# Editing a minibinder against a DUF2267 protein

The target is a bacterial DUF2267 domain-containing protein.

Target sequence: MRDELLEPVEATVSDNFKHRAMSHMERAFDDADDDGIPVDAVAHAALFAALTTLVECFGEESVARLVAELPEKISSGGYTLLRTLQ

Starting minibinder: SEEEEEEEEKRVRELLDKLGERIIEEYRASGGDPEKLREIIKEALRIIKREFPINSKAFKKILRAFMRLVIFQFPDFPAKDLVEIVEEVLGE

This is the structural model for those sequences.
């Protein structure tokens, strides 16, 4: 796991849960869209919930180090997926 | 209709789950070979292309979800490479 955003002791188990966790998040985004909630409001809520949960799990310092890596990943296109497909 | 949208969302979710499990298992069976992962991703995309019309709401939905799944599941796989693979398969 090269990005090392989280370094779980149970890497194999974590890998099996990643796809299942993403499936649940995709459902949550779909449900909110069906309810007419703007997608940016949902994304903001998801980010807040994720950060508070991660701080509970790993502490402020670890999460701050993880977040510090995001500006470069964002600006280098690491999260730019859908623009080129439509 | 609302019923058609719910059934379509169910089809999208079911295929995404199946493809996610397949990619994980095939990559593991390959011994974690990066070149094999690329081919596994390409085949999954071909399945998506066959199952949904390319201009449909369902296609856009499952493609977005699939790309997120791949990058989240395999963080060492470059997002740029995934975009290029998608463009290649869609151009077939």
């Amino acid at each position: 796991m090269r990005d090392e955003l989280l370094e779980p002791v149970e890497a194999t188990v974590s890998d099996n849960f990643k796809h299942r966790a993403m499936s649940h998040m995709e459902r949550a985004f779909d449900d909110a869209d069906d309810d007419g909630i703007p997608v940016d409001a949902v994304a903001h809520a998801a980010l807040f919930a994720a950060l508070t949960t991660l701080v509970e799990c790993f502490g402020e310092e670890s999460v701050a180090r993880l977040v510090a890596e995001l500006p470069e990943k964002i600006s280098s296109g690491g999260y730019t997926l859908l623009r080129t497909l439509q | 209709s609302e019923e058609e949208e719910e059934e379509e969302e169910k089809r999208v979710r079911e295929l995404l789950d199946k493809l996610g499990e397949r990619i994980i298992e095939e990559y593991r069976a390959s011994g974690g070979d990066p070149e094999k992962l690329r081919e596994i991703i390409k085949e999954a995309l071909r399945i998506i292309k066959r199952e949904f019309p390319i201009n449909s709401k369902a296609f856009k939905k499952i493609l977005r979800a699939f790309m997120r799944l791949v990058i989240f599941q395999f963080p060492d796989f470059p997002a740029k490479d995934l975009v290029e693979i998608v463009e290649e398969v869609l151009g077939e």

All structures and binding outcomes here are computed predictions, and none comes from a laboratory measurement.

## Contacts across the binder's helices

In the starting design, which serves as the current lead, V83 on helix 4 rests against target L81. Does V83→L improve binding to the target?

Prediction: No, it makes modelled binding worse. The leucine only grazes target L81 and R83. Both side chains are hydrophobic, so the likely issue is shape, with the shorter valine fitting better.

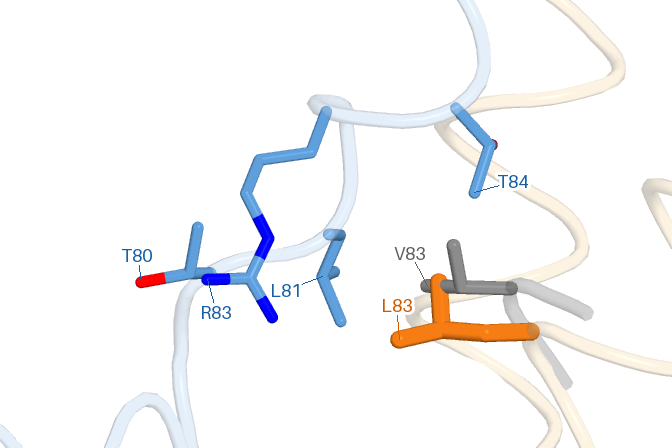
V83→L beside target T80, L81, R83 and T84, with the old side chain in gray, the new one in orange and target residues in blue. These views use one predicted model apiece and draw its polar contacts as dashes; some don't hold up in repeat predictions, and the text doesn't count them.

On binder helix 3, F72 lies against target K18 and M22, while binder Q73 hydrogen-bonds to the backbone of target D15 and H19. Is the F72→L/Q73→P variant likely to gain or lose affinity?

Prediction: It is expected to lose a great deal, and the binder can no longer be placed reliably on the target. Leucine offers less surface than phenylalanine, while proline lacks glutamine's amide and can disrupt a helix. Either edit could be responsible.

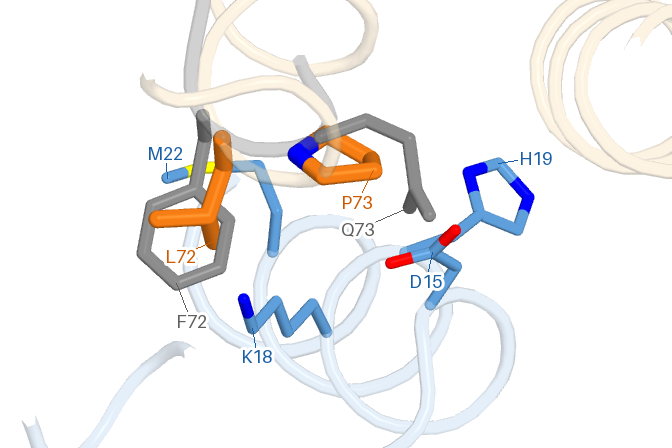
F72→L/Q73→P with target D15, K18, H19 and M22.

Binder E21, on helix 1, sits against target H19. Is this binder improved by E21→L?

Prediction: It appears not; computed binding hardly changes, and E21 stays. Leucine also meets target H19, and elsewhere binder K60 and Q73 gain packing with target L85 and D15, respectively. The charge at position 21 seems to matter little.

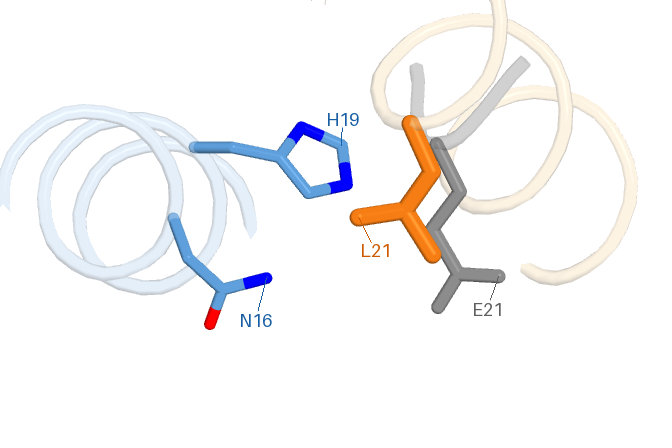
E21→L near target N16 and H19.

Binder R68, on helix 3, forms a salt bridge with target E26. Which direction does affinity move with R68→F?

Prediction: Sharply downward, with no dependable bound arrangement in the model. Phenylalanine has no positive charge to offer target E26, so losing the salt bridge is a likely cause.

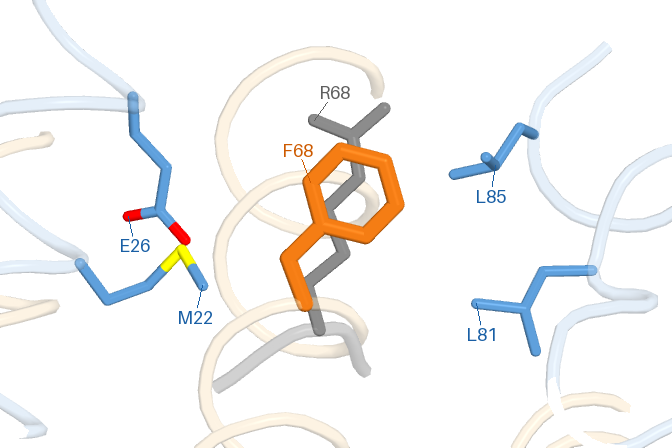
R68→F among target M22, E26, L81 and L85.

R68→Y replaces that same partner of target E26 with tyrosine. Is this variant a stronger or weaker binder than the current lead?

Prediction: Much weaker, and again the modelled placement is uncertain. Tyrosine's hydroxyl can form hydrogen bonds, but apparently neither aromatic ring substitutes for arginine's charge and flexible reach.

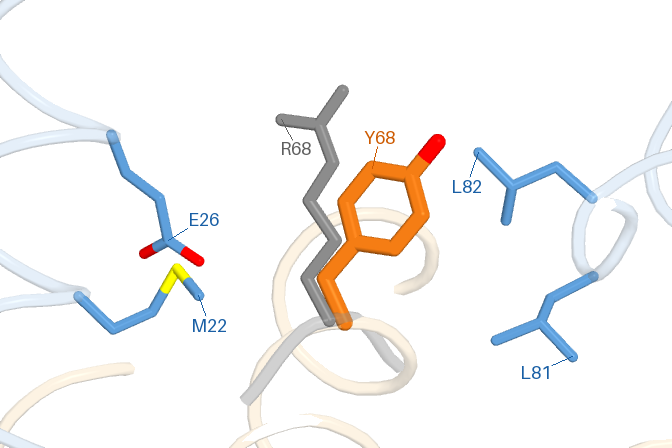
R68→Y among target M22, E26, L81 and L82.

## Around target H19

Binder L69, on helix 3, only brushes target H19 and M22. Is L69→F affinity-enhancing, affinity-reducing or affinity-neutral?

Prediction: Affinity-enhancing in the model, so this variant becomes the current lead. Phenylalanine settles against target H19, its larger, flat ring probably filling space that leucine leaves open.

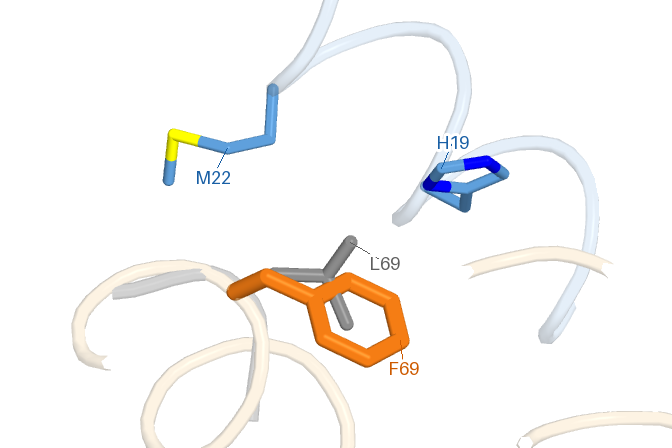
L69→F beside target H19 and M22.

On binder helix 1, D17 hydrogen-bonds to target S23 and shares a backbone hydrogen bond with target H19. Does D17→L improve binding?

Prediction: No, the computed effect is roughly neutral, and D17 stays. Leucine keeps the backbone bond and leans on target H19, which may offset the lost bond to target S23.

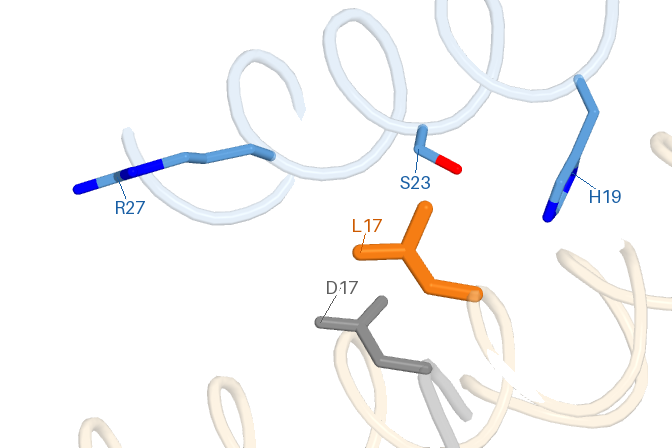
D17→L with target H19, S23 and R27.

Binder D17 still bonds to target H19 and S23. Binder Q73 hydrogen-bonds to the backbone of target D15 and H19, and through its own backbone to target K18. Is the D17→I/Q73→E variant likely to gain or lose affinity?

Prediction: A large loss is expected. Isoleucine keeps only the backbone bond to target H19, while glutamate loses glutamine's bonds and brings negative charge close to target D15. Binder L63 also loses contact with target L82. Since position 17 tolerates leucine, Q73→E is the likelier cause, although neither edit is tested alone.

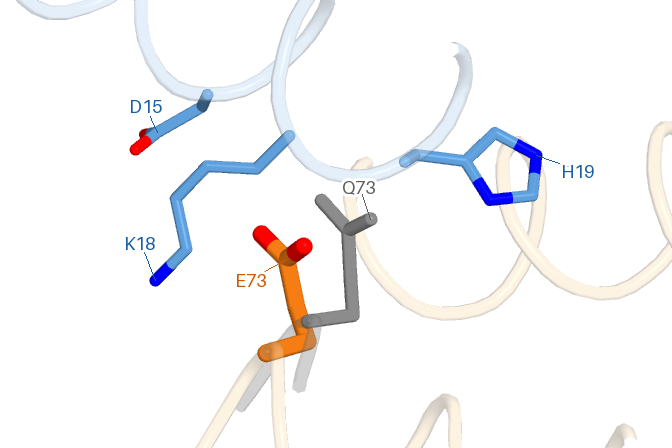
Q73→E near target D15, K18 and H19.

## The target's acidic stretch and the interface edge

Binder K61, on helix 3, makes a salt bridge with target D30. Is this binder improved by K61→R?

Prediction: It appears so, and the edit joins L69→F in the current lead. Arginine forms salt bridges with target D30, D33 and D34, while also resting on D30 and hydrogen-bonding to its backbone. Binder K57 and R64 gain bridges to target D34 and D30, respectively. Arginine's broad guanidinium group probably engages clustered carboxylates better than lysine's compact amine.

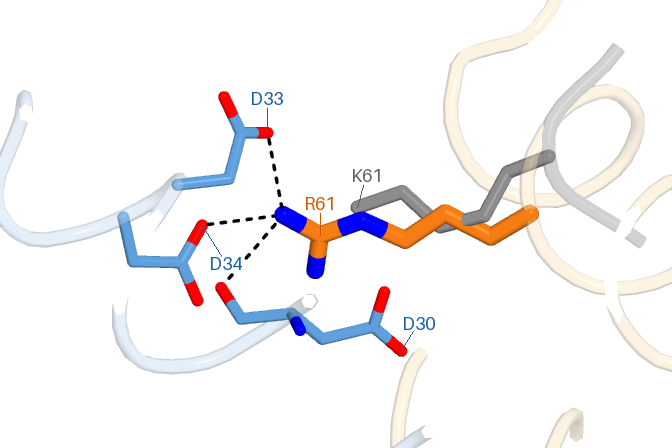
K61→R facing target D30, D33 and D34.

Binder A65, also on helix 3, is tucked against target E26. Which direction does affinity move with A65→V?

Prediction: Steeply downward in the model. Valine still contacts target E26, but binder D17 loses its bond to target S23, binder K57 its bridge to target D34, and binder R61 its bond to the backbone of target D30. The branched side chain may wedge the surfaces apart.

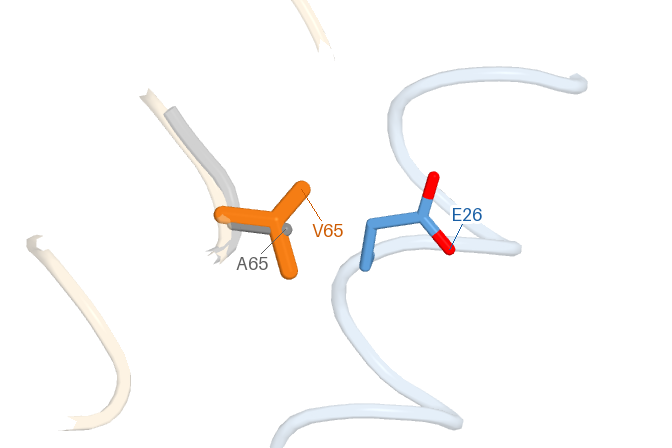
A65→V next to target E26.

Binder E87, on helix 4, has no consistent partner on the target. Is the E87→Y variant a stronger or weaker binder than the current lead?

Prediction: Weaker, as modelled, even though tyrosine reaches target L82. The contacts do not explain the decline.

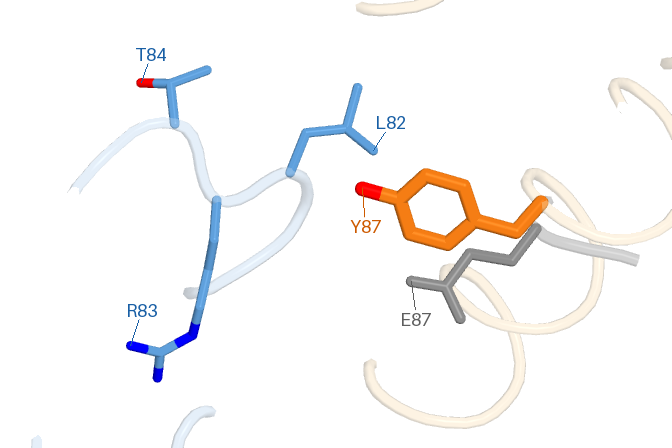
E87→Y near target L82, R83 and T84.

On binder helix 1, E9 lies near the similarly negative target D34, and binder R13 presses against the similarly positive target R27. Is E9→K/R13→H affinity-enhancing, affinity-reducing or affinity-neutral?

Prediction: Affinity-enhancing in the model, and both edits enter the current lead. Lysine bridges to target D31 and D34, while histidine lies against target R27 and D30 and hydrogen-bonds to the latter. Binder D17 and K57 gain bridges to target R27 and D33, respectively. On the other hand, binder E6 now sits near the like charge of target D34, binder I24 leaves target D15, and binder R64 loses its bridge to target D30. Relief of repulsion at the edited positions plausibly explains the gain, but neither edit can be credited alone.

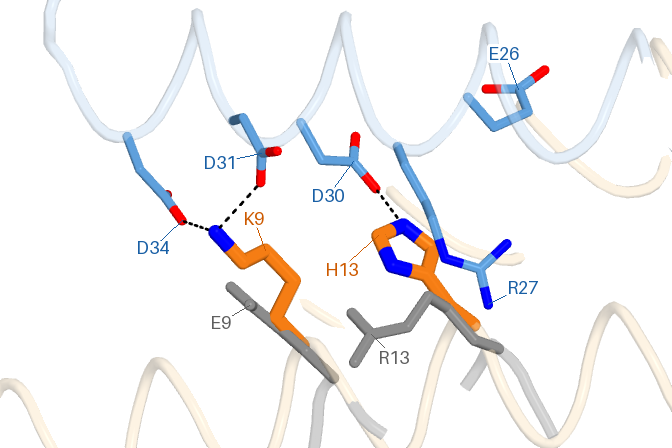
E9→K/R13→H with target E26, R27, D30, D31 and D34.

Binder R61 bridges to target D30, D33 and D34 and bonds to the backbone of D30. Does R61→L improve binding?

Prediction: No, it makes computed binding far worse. Leucine scarcely reaches target D30, and binder K9 and K57 lose their respective bridges to target D31 and D33. A new contact between binder R28 and target T12 does not compensate. A nonpolar side chain here probably leaves the acidic cluster short of partners.

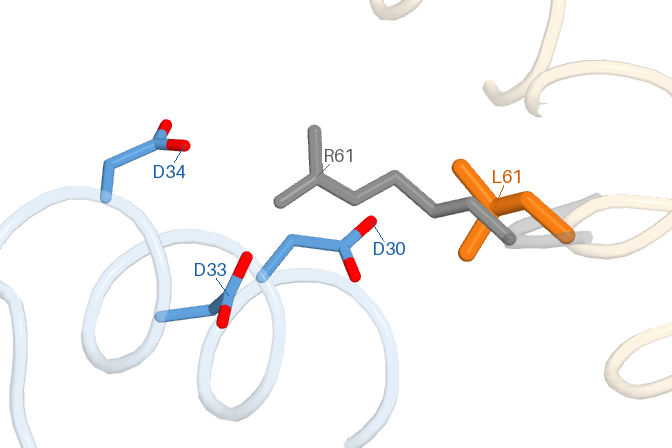
R61→L facing target D30, D33 and D34.

R61→H puts histidine in place of the same arginine, the partner of target D30, D33 and D34. Is this variant likely to gain or lose affinity?

Prediction: It is expected to lose affinity, so R61 stays. Histidine hydrogen-bonds to target D30 but forms no salt bridge. Binder K57 loses its bridges to target D33 and D34, and binder K9 trades target D31 for D33. Shorter and mostly uncharged, histidine seems to preserve only part of arginine's role.

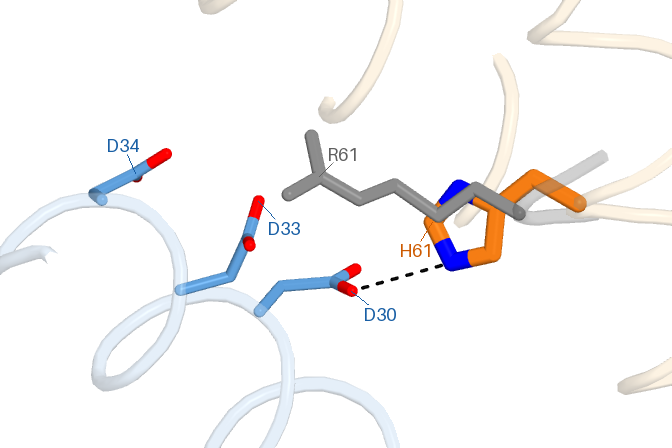
R61→H facing target D30, D33 and D34.

## Along binder helix 1

Binder L16 makes only glancing contact with target H19. Is this binder improved by L16→A?

Prediction: It appears so, and the edit is carried into the current lead. Alanine likewise just skims target H19, so the contacts offer no explanation. A smaller side chain might let the binder's helices settle differently.

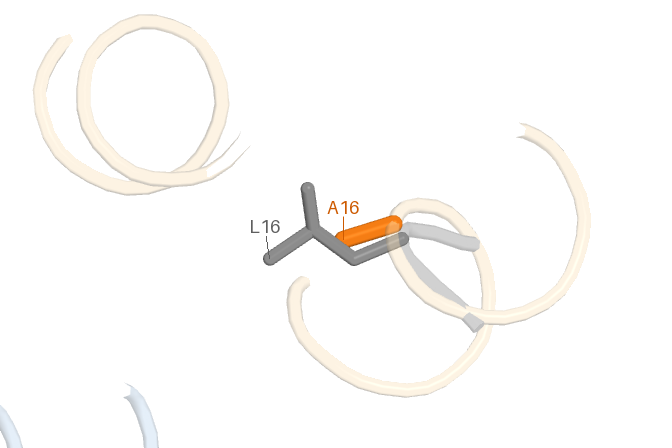
L16→A, with no target residue close enough to be drawn.

Binder H13 lies against target R27 and D30 and hydrogen-bonds to the latter. Which direction does affinity move with H13→F?

Prediction: Downward in the model, so H13 stays. Phenylalanine contacts target E26, R27 and D30 but cannot supply the hydrogen bond. Binder K9 gains a bridge to target D30, while binder R61 loses its bond to that residue's backbone and its bridge to target D33. This charged surface seems to prefer a polar ring.

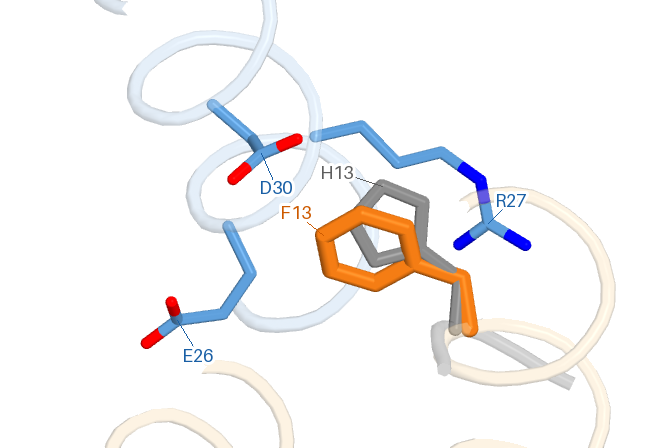
H13→F beside target E26, R27 and D30.

## The whole interface

The best design overall carries E9→K/R13→H/L16→A/K61→R/L69→F. It is predicted to bind far better than the starting design, and its interface is modelled with confidence.

Final sequence: SEEEEEEEKKRVHELADKLGERIIEEYRASGGDPEKLREIIKEALRIIKREFPINSKAFKRILRAFMRFVIFQFPDFPAKDLVEIVEEVLGE

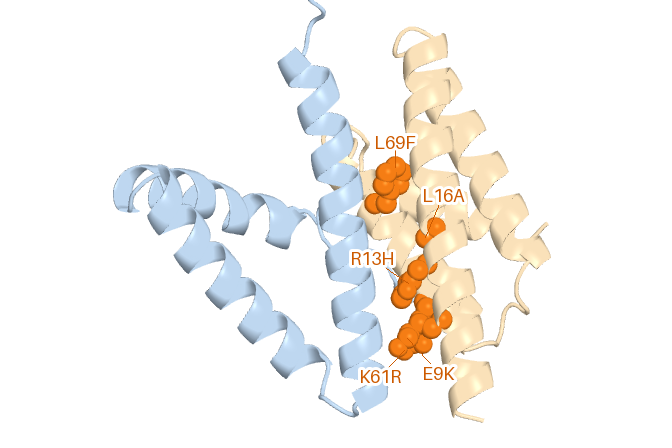
The final complex, with the target in pale blue, the binder in pale orange and side chains that differ from the start as orange spheres.

Opposite the target's acidic residues, the predictions favor positive charge and hydrogen bonding. That means arginine at binder position 68 for target E26, and at binder position 61 for target D30, D33 and D34. Binder K9 and H13, favored as a pair, extend this polar network.

Around target K18, H19 and M22, they favor phenylalanine at binder position 69, alongside the retained ring of F72 and amide of Q73. Compact side chains are preferred elsewhere on the binder: alanine at 16 and 65, and valine at 83 against target L81. Binder positions 17 and 21 each accept leucine without a predicted benefit.

The predictions argue against replacing binder R61 or R68 with uncharged residues, enlarging A65 or V83, and placing phenylalanine at 13 or tyrosine at 87. Proline and glutamate at binder position 73 also look best avoided, although each is tested only alongside another edit.